# Reading an antibody interface with NifT, one substitution at a time

The target is NifT, a small nitrogen fixation protein. The site lies mostly on its β-strands, where hydrophobic side chains sit among charged ones, and the binder is an antibody Fv. All structures and binding outcomes here are computational predictions, and none comes from an assay.

Target sequence: MKVMIRRNAAGELSAYVPKKDLEEPIVSQEKPEMWGGTVTLANGWQLVLPEMAEGTTLPITVDARKLAGSDD

Starting Fv: VH: EVQLVQSGAEVKKPGSSVKVSCKASGGTFSASLISWVRQAPGQGLEWMGGIVPDLGFINYAQKFQGRVTITADESTSTAYMELSSLRSEDTAVYYCARENLLTQNGLDSWGQGTLVTVSS VL: NFMLTQPHSVSESPGKTVTISCTRSSGNIRDNYVYWYQQRPGSAPTTVIYRDDERPSGVPDRFSGSIDSSSNSASLTISGLKTEDEADYYCQSEDSTLGILVFGGGTKLTVL

The predicted pose of the binder on its target:
């Protein structure tokens, strides 16, 4: 799915899903730089983020794989 | 690039179990979804379940819940599917297939298939 | 969860164009990527379209994928049909709420 990784108004890392107009904070990361690993959103979604070049800046839209989580 | 090699054909009696192996060569299960997909003679593809070994994520199709167990050994790059309480309608070719979760190119590597025949 | 419905069979002459449909029974076809696989007799499936409309390296550009939101369906289109295109074709998507994969019932393509 297309997901924009950005900082929200509170300065937190977040995932924005344009198709659903849904934005959720990232509450945990498998990797410190998040890329090439799993992140968990506040709504319980788990997303696998692609590998990215060193120094990739935000905001950026990527293709992420959602493993599980309610679509509420 | 990643090749999946499955264990050989098996003939089983009703009520028994089968365990099929799927070994990756030329690569690893890193960031991989390993799916098990079966195909009965003359029938379509049926997803049974899958595992993401490096995350410990496991899921099963509802039809197989309680009869199928999927495991993996990351040190040998081998996945396993065990199906219990076998019936004649479980006669099928069982495939393992891999998706690279980082690229999302779908199930882009398939094992050769394992024929399991369940006969009385 | 949802089902993906495909026609059981389609046929067309060499050089012509065929379209194979894949209709999602519930939820939105655009919520998850659609993949297409080709399977020849006695062989494992191979990918011909990934992520709705993208081709793997080595797949001819006469294979194309598309999504129609109004009919809640995906389509595989094969133009310039060749006899080697005769195979079974499966669409596949995911139910990301349940974390499962869903295959269509498959379509037998005959090239007459």
């Amino acid at each position: 799915m297309k997901v924009m990784i950005r900082r929200n108004a509170a300065g937190e890392l977040s995932a924005y899903v344009p198709k659903k107009d849904l934005e959720e904070p990232i509450v945990s990361q498998e990797k410190p730089e998040m890329w090439g690993g799993t992140v968990t959103l506040a709504n319980g979604w788990q997303l696998v983020l692609p590998e990215m070049a060193e120094g990739t800046t935000l905001p950026i839209t990527v293709d992420a794989r959602k493993l599980a989580g309610s679509d509420d | 690039e990643v090749q999946l090699v499955q264990s050989g054909a098996e003939v089983k009696k009703p009520g028994s179990s089968v365990k099929v192996s799927c070994k990756a060569s030329g690569g690893t299960f890193s960031a991989s979804l390993i799916s098990w997909v079966r195909q009965a003679p003359g029938q379509g593809l049926e997803w049974m379940g899958g595992i993401v070994p490096d995350l410990g994520f496991i899921n099963y199709a509802q039809k197989f819940q309680g009869r199928v167990t999927i495991t993996a050994d990351e040190s040998t790059s081998t996945a396993y599917m065990e199906l219990s309480s076998l019936r004649s309608e479980d006669t099928a070719v069982y495939y393992c297939a891999r998706e690279n979760l980082l690229t999302q190119n779908g199930l882009d590597s398939w094992g050769q298939g394992t024929l399991v025949t369940v006969s009385s | 969860n949802f089902m993906l419905t495909q026609p059981h069979s389609v046929s067309e002459s060499p050089g012509k164009t065929v379209t194979i449909s894949c209709t999602r029974s519930s939820g939105n076809i655009r919520d998850n990527y659609v993949y297409w696989y080709q399977q020849r007799p006695g062989s494992a499936p191979t990918t011909v379209i990934y992520r709705d409309d993208e081709r793997p390296s080595g797949v001819p550009d006469r294979f194309s994928g598309s999504i129609d939101s109004s009919s809640n369906s995906a389509s595989l289109t094969i133009s310039g049909l060749k006899t080697e295109d005769e195979a079974d074709y499966y669409c596949q998507s995911e139910d990301s709420t349940l974390g499962i994969l869903v295959f269509g019932g498959g379509t037998k393509l005959t090239v007459l």

Binder residues carry H: for the heavy chain or L: for the light chain, and target residues have no prefix. Numbering runs sequentially along each chain and follows no antibody scheme.

In the starting model, Arg65 forms salt bridges with H:Glu99 and L:Glu94. Nearby, H:Leu101 lies against Val48, Arg65 and Leu67, while L:Tyr33 hydrogen-bonds to Asp63.

## Glancing contacts with Leu67, Arg65 and Asp63

Taken on its own, H:valine 52 to isoleucine appears to disfavor binding in the prediction. The CDR-H2 valine only grazes Leu67, and the mutant cannot be placed reliably on the target. There may be no room for the extra carbon, but that is an inference.

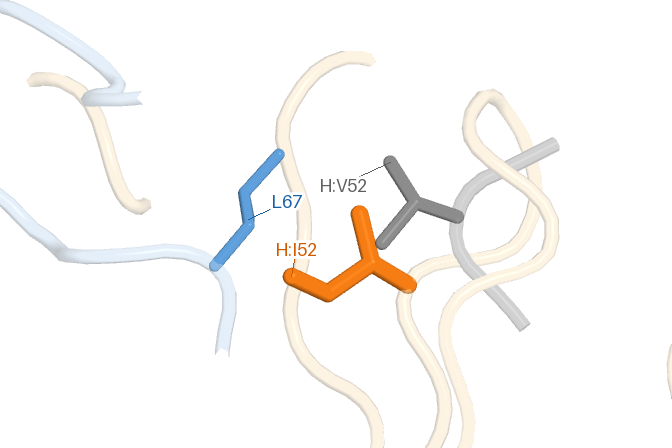
H:valine 52 to isoleucine beside Leu67, with the old side chain in gray, the new one in orange and target residues in blue. In every panel, a dashed line is a polar contact in that particular model; some don't hold up in repeat predictions, and the text doesn't count them.

Here's my read on L:leucine 101 to isoleucine: probably a loss in predicted affinity. This CDR-L3 leucine makes marginal contact with Arg65, and the isoleucine yields no trustworthy complex. Moving the branch closer to the backbone could disturb the loop's own packing.

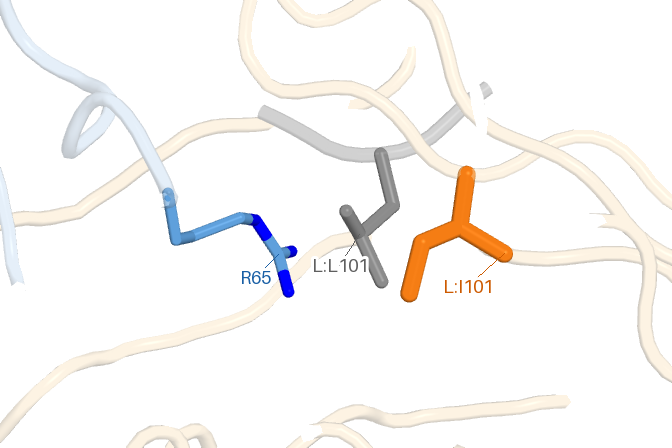
L:leucine 101 to isoleucine, shown with Arg65.

With L:arginine 51 to histidine, the binder is predicted to hold the target less firmly. The CDR-L2 arginine just reaches Asp63, while the mutant's binding mode is uncertain. Histidine is shorter and mostly neutral, so it may give up some attraction to the aspartate. The starting design remains the best so far.

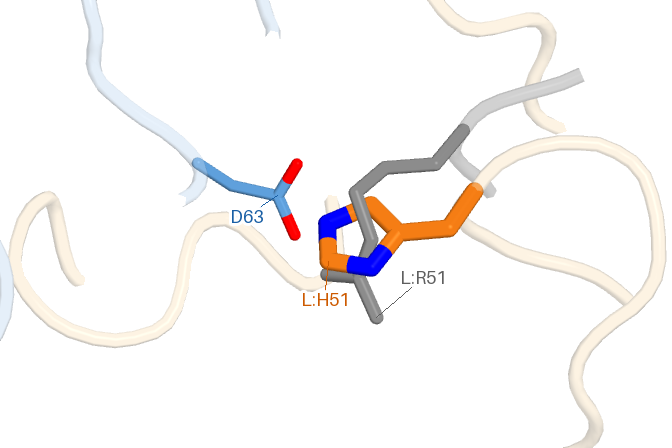
L:arginine 51 to histidine, shown with Asp63.

## CDR-L3 along Lys66 and Leu67

Carrying L:leucine 98 to proline, the Fv is predicted to be a stronger binder than the best design so far. The leucine has no consistent target contact, whereas proline rests against Lys66 and Leu67. Elsewhere, H:Gln104 gains a hydrogen bond to Asp63, and packing is lost between L:Glu94 and Arg65 and between L:Ser96 and Lys66. Proline restricts the backbone, so it may hold the loop in a shape that presents its ring to the strand. This substitution is carried forward.

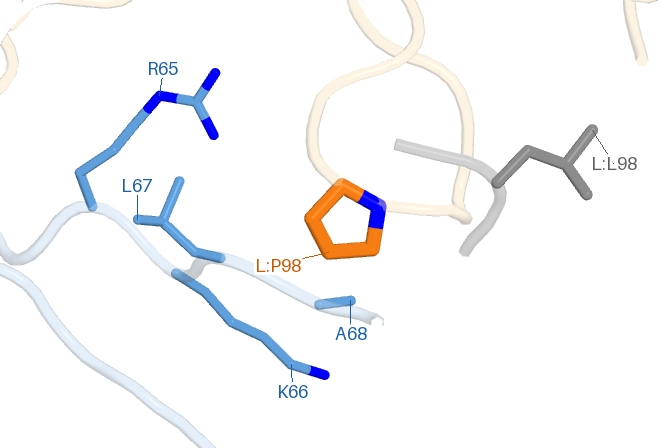
L:leucine 98 to proline beside Arg65 through Ala68, with the old binder overlaid on the new pose.

The L:proline 98 to glutamate mutant is built from that new design, and it is computed to be a much weaker binder. No dependable pose replaces the proline's fit against Lys66 and Leu67. An acid near a lysine can look attractive, but here it probably sacrifices rigidity and puts charge against a nonpolar surface.

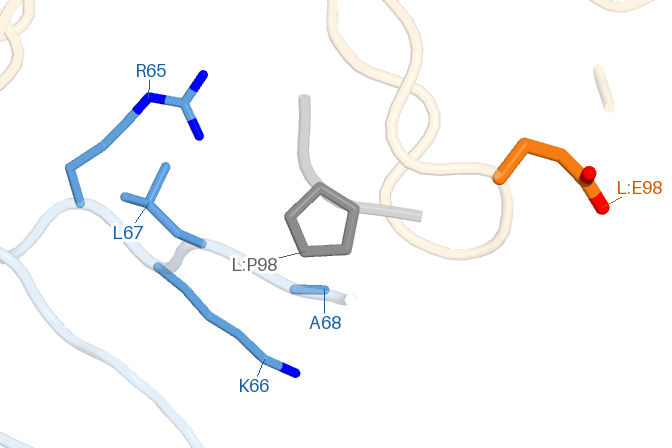
L:proline 98 to glutamate beside Arg65 through Ala68, with the mutant overlaid on the earlier pose.

The L:glycine 99 to phenylalanine mutant's predicted engagement with the target fades sharply. Glycine only brushes Arg65, and with phenylalanine the model finds no convincing arrangement. Glycine fits tight spaces and allows unusual backbone angles, either of which could matter right after L:Pro98. Both proline and glycine stay.

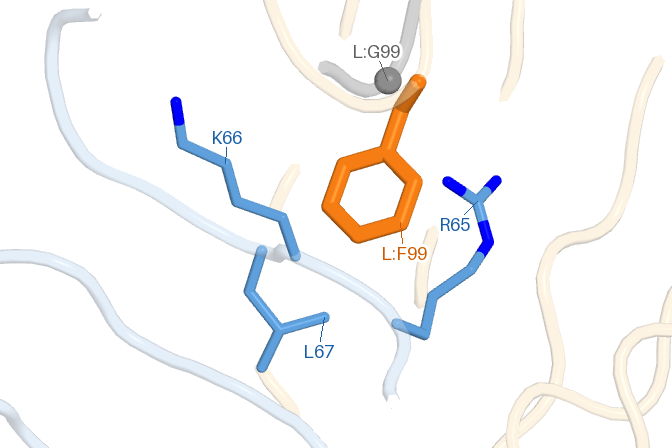
L:glycine 99 to phenylalanine, shown with Arg65, Lys66 and Leu67.

## Heavy-chain loops around Gly36 and Thr38

By itself, H:leucine 102 to valine appears to disfavor modelled binding. The CDR-H3 leucine contacts Gly36 and Glu51. Valine keeps Gly36 but trades Glu51 for Val48 and Pro50, and H:Gln104 loses its hydrogen bond to Asp63. Leucine's longer reach may suit this surface better, though the contacts alone don't settle it.

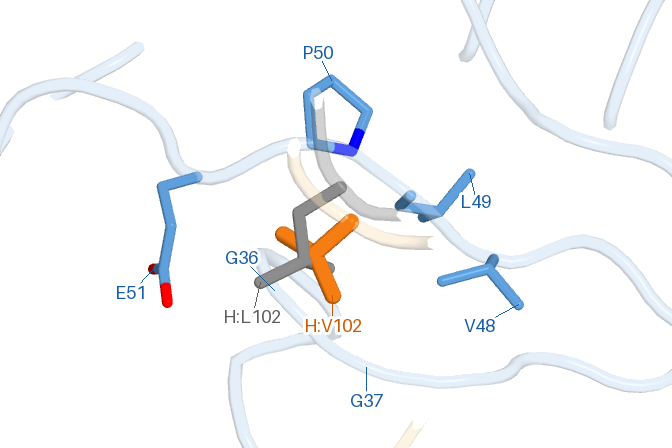
H:leucine 102 to valine among Gly36, Val48, Pro50 and Glu51.

My read on H:leucine 55 to tyrosine: probably a gain in predicted affinity. From CDR-H2, leucine only skims Thr38 and Leu67. Tyrosine settles against both and hydrogen-bonds to Glu30. That chemistry seems well matched to the border of a hydrophobic patch, with the ring covering nonpolar surface and the hydroxyl reaching a carboxylate. H:Tyr55 is kept alongside L:Pro98.

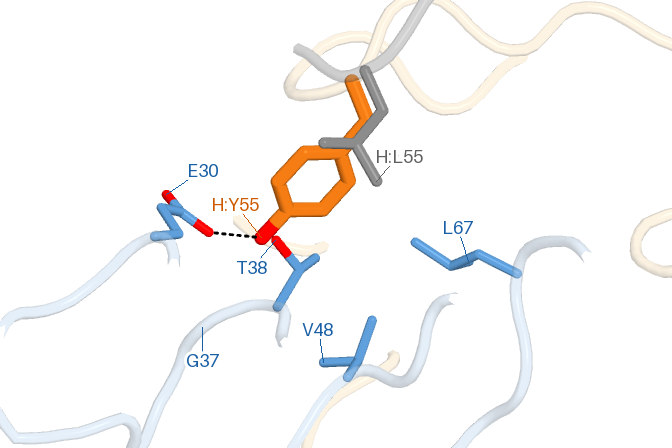
H:leucine 55 to tyrosine among Glu30, Thr38, Val48 and Leu67.

## Light-chain partners of Asp63 and Arg65

With L:tyrosine 33 to alanine, the binder is expected to grip the target less firmly. The CDR-L1 tyrosine both leans on Asp63 and hydrogen-bonds to it, while alanine hardly reaches it. The pose shifts, and H:Gln104 loses its contact with Arg65 and its hydrogen bonds to Asp63 and the Ala64 backbone. New backbone hydrogen bonds join H:Leu102 to Glu51 and L:Asp31 to Lys2, but they apparently fail to compensate. The shift also brings L:Arg24 near the like charge of Lys19.

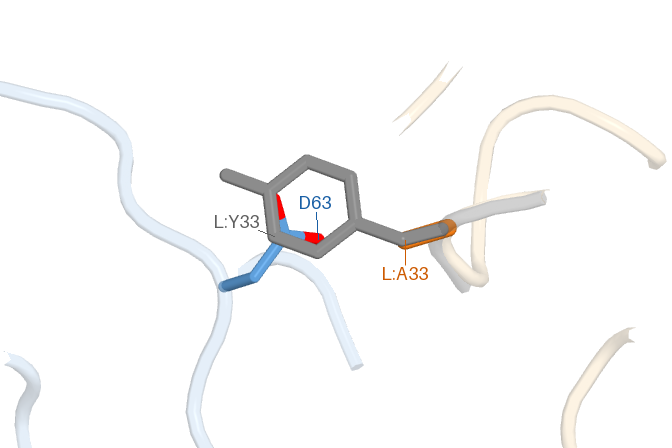
L:tyrosine 33 to alanine beside Asp63, with the old binder overlaid on the new pose.

Carrying L:glutamate 94 to tryptophan, the Fv is modelled as a weaker binder than the best design so far. The CDR-L3 salt bridge to Arg65 becomes a packing contact, and the pose moves. H:Tyr55 picks up Val48, but H:Phe57 leaves Ala68, L:Pro98 leaves Lys66, and H:Gln104 loses its Asp63 hydrogen bond. Aromatic rings can pair well with arginine, yet this position seems better served by a compact negative charge.

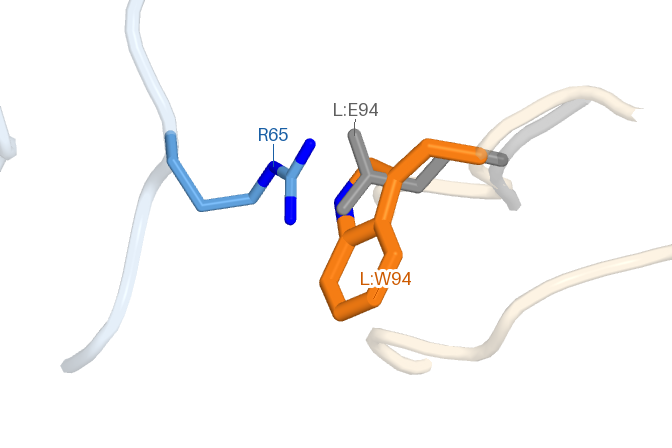
L:glutamate 94 to tryptophan beside Arg65, with the old binder overlaid on the new pose.

## The heavy chain over Leu67 and Arg65

The H:phenylalanine 57 to isoleucine mutant, built from the best design so far, is predicted to bind neither more strongly nor more weakly. The CDR-H2 ring covers Leu67 and Ala68, and isoleucine retains only Leu67. Hydrophobic contact with that leucine may be most of what this position supplies. Phenylalanine stays.

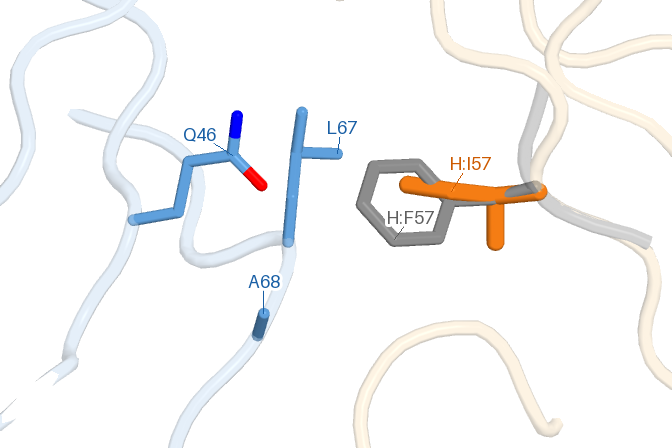
H:phenylalanine 57 to isoleucine, shown with Gln46, Leu67 and Ala68.

For H:glutamate 99 to arginine, computed engagement with the target falls steeply. The CDR-H3 glutamate forms a salt bridge with Arg65, and the mutant has no reliable docked structure. The likely reason is that a bulkier, positive side chain now faces the target's arginine, turning attraction into repulsion.

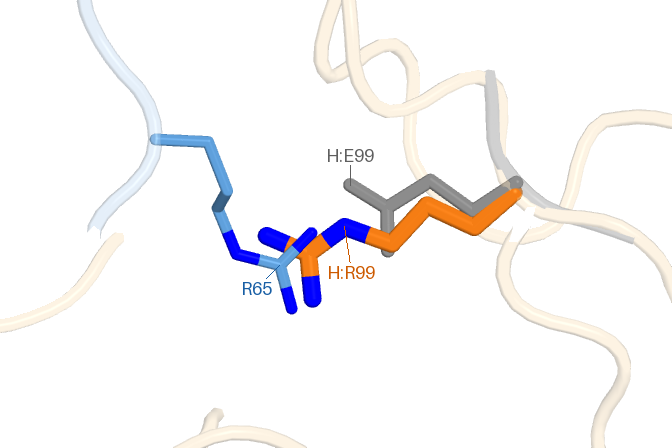
H:glutamate 99 to arginine beside Arg65, with the mutant overlaid on the earlier pose.

Taken alone, H:leucine 101 to tyrosine appears to strongly disfavor predicted binding. This CDR-H3 leucine nestles against Arg65 and Leu67, and with tyrosine the complex cannot be modelled with confidence. I suspect the space is too confined for a long ring with a polar tip.

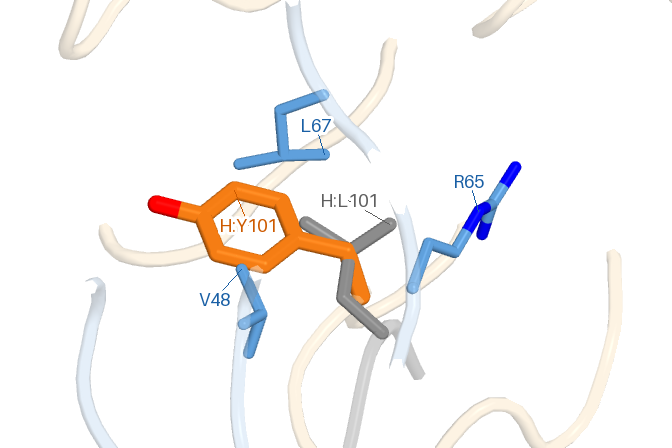
H:leucine 101 to tyrosine among Val48, Arg65 and Leu67.

Here's my read on H:leucine 101 to isoleucine: probably a loss in computed affinity. Isoleucine keeps Arg65 but contacts Val48 in place of Leu67, and the neighboring H:Leu102 moves from Glu51 to Val48. Since leucine and isoleucine are the same size, shape seems to matter here as well as bulk. Leucine is retained.

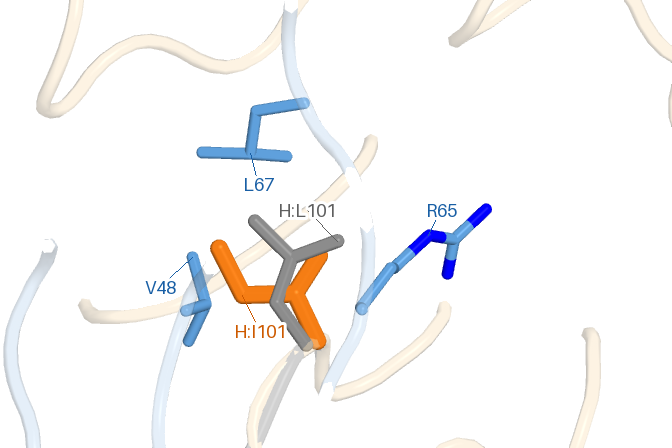
H:leucine 101 to isoleucine among Val48, Arg65 and Leu67.

## Light-chain loops facing Ala68, Asp63 and Lys19

With L:proline 98 to tyrosine, the binder is predicted to hold on less tightly. In the current design, proline lies along Lys66, Leu67 and Ala68, whereas tyrosine merely grazes Ala68. H:Phe57 gains contact with Gly69 and H:Asn59 hydrogen-bonds to the Ala68 backbone, but H:Gln104 loses its bond to Asp63. Leucine, glutamate and tyrosine all trail proline here, which suggests that its compact, constrained ring is what suits this strand.

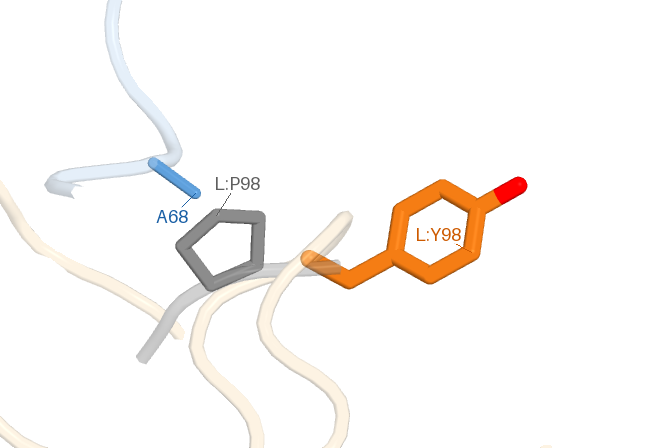
L:proline 98 to tyrosine beside Ala68, with the old binder overlaid on the new pose.

Carrying L:tyrosine 33 to phenylalanine, the Fv is expected to be a far weaker binder than the best design so far. The ring still touches Asp63 but cannot hydrogen-bond to it. H:Gln104 also loses its bonds to Asp63 and the Ala64 backbone, although L:Asp31 gains a salt bridge with Lys19. Both replacements at this position point to the hydroxyl as important. Phenylalanine may fare worse than alanine because it shields the carboxylate from water without offering it a partner.

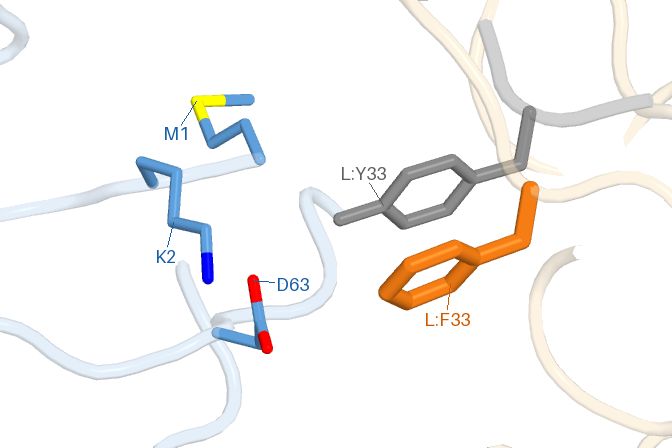
L:tyrosine 33 to phenylalanine, shown with Met1, Lys2 and Asp63.

The L:arginine 30 to glycine mutant comes from the same parent, and its modelled binding is about equal. This CDR-L1 position hydrogen-bonds to Lys19 through its backbone, which glycine does too. The bond from H:Gln104 to Asp63 disappears without an evident cost, so its loss alone is unlikely to explain the earlier setbacks. Arginine stays.

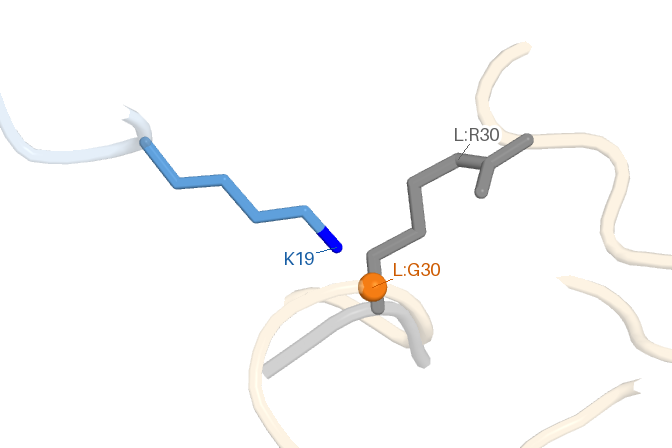
L:arginine 30 to glycine, shown with Lys19.

## CDR-H1 opposite Glu30

The H:alanine 31 to lysine mutant's engagement with the target is predicted to intensify. Alanine makes no lasting contact, while lysine reaches Glu30 and forms a salt bridge. H:Tyr55 keeps its hydrogen bond to the same glutamate. H:Leu102 loses contact with Glu51, but the new charge pair seems to outweigh that, and the lysine is kept.

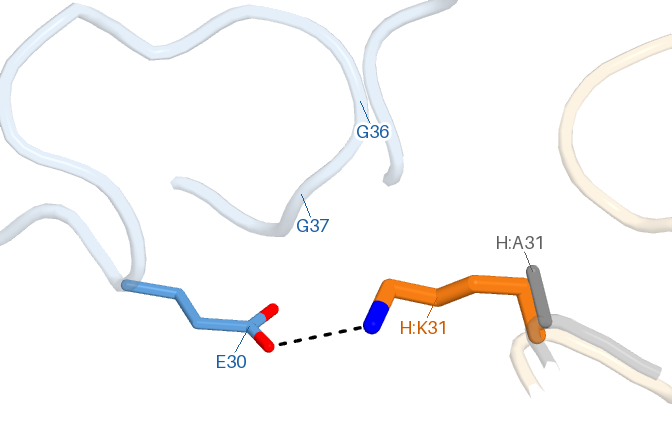
H:alanine 31 to lysine, shown with Glu30, Gly36 and Gly37.

## The interface as a whole

The best design overall combines L:leucine 98 to proline, H:leucine 55 to tyrosine and H:alanine 31 to lysine. It is predicted to bind far better than the starting Fv, and its interface is modelled with confidence.

Final Fv: VH: EVQLVQSGAEVKKPGSSVKVSCKASGGTFSKSLISWVRQAPGQGLEWMGGIVPDYGFINYAQKFQGRVTITADESTSTAYMELSSLRSEDTAVYYCARENLLTQNGLDSWGQGTLVTVSS VL: NFMLTQPHSVSESPGKTVTISCTRSSGNIRDNYVYWYQQRPGSAPTTVIYRDDERPSGVPDRFSGSIDSSSNSASLTISGLKTEDEADYYCQSEDSTPGILVFGGGTKLTVL

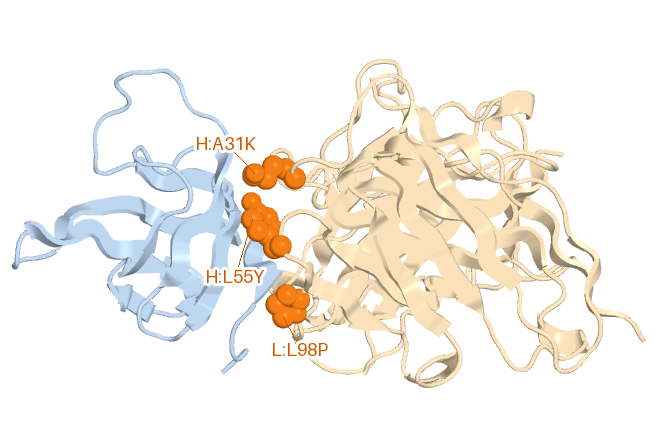
The final complex, with NifT in pale blue, the binder in pale orange and side chains that differ from the start as orange spheres.

The predictions favor a binder that gives this site's charged residues suitable partners. That means glutamates at H:99 and L:94 for Arg65, and a tyrosine hydroxyl at L:33 for Asp63, with H:Gln104 alongside. Glu30 is best served by tyrosine at H:55 and lysine at H:31.

For packing, they favor leucine at H:101 against Val48, Arg65 and Leu67, leucine at H:102 over Gly36, and proline at L:98 along Lys66 and Leu67. There is some freedom at H:57, where isoleucine does about as well as phenylalanine, and at L:30, which makes its contact through the backbone.

They argue most strongly against positive charge at H:99, an acid at L:98, large rings at H:101 or L:99, and a ring without its hydroxyl at L:33. They also favor keeping H:Val52, L:Arg51 and L:Leu101, where even modest substitutions lower predicted binding despite little direct contact with NifT.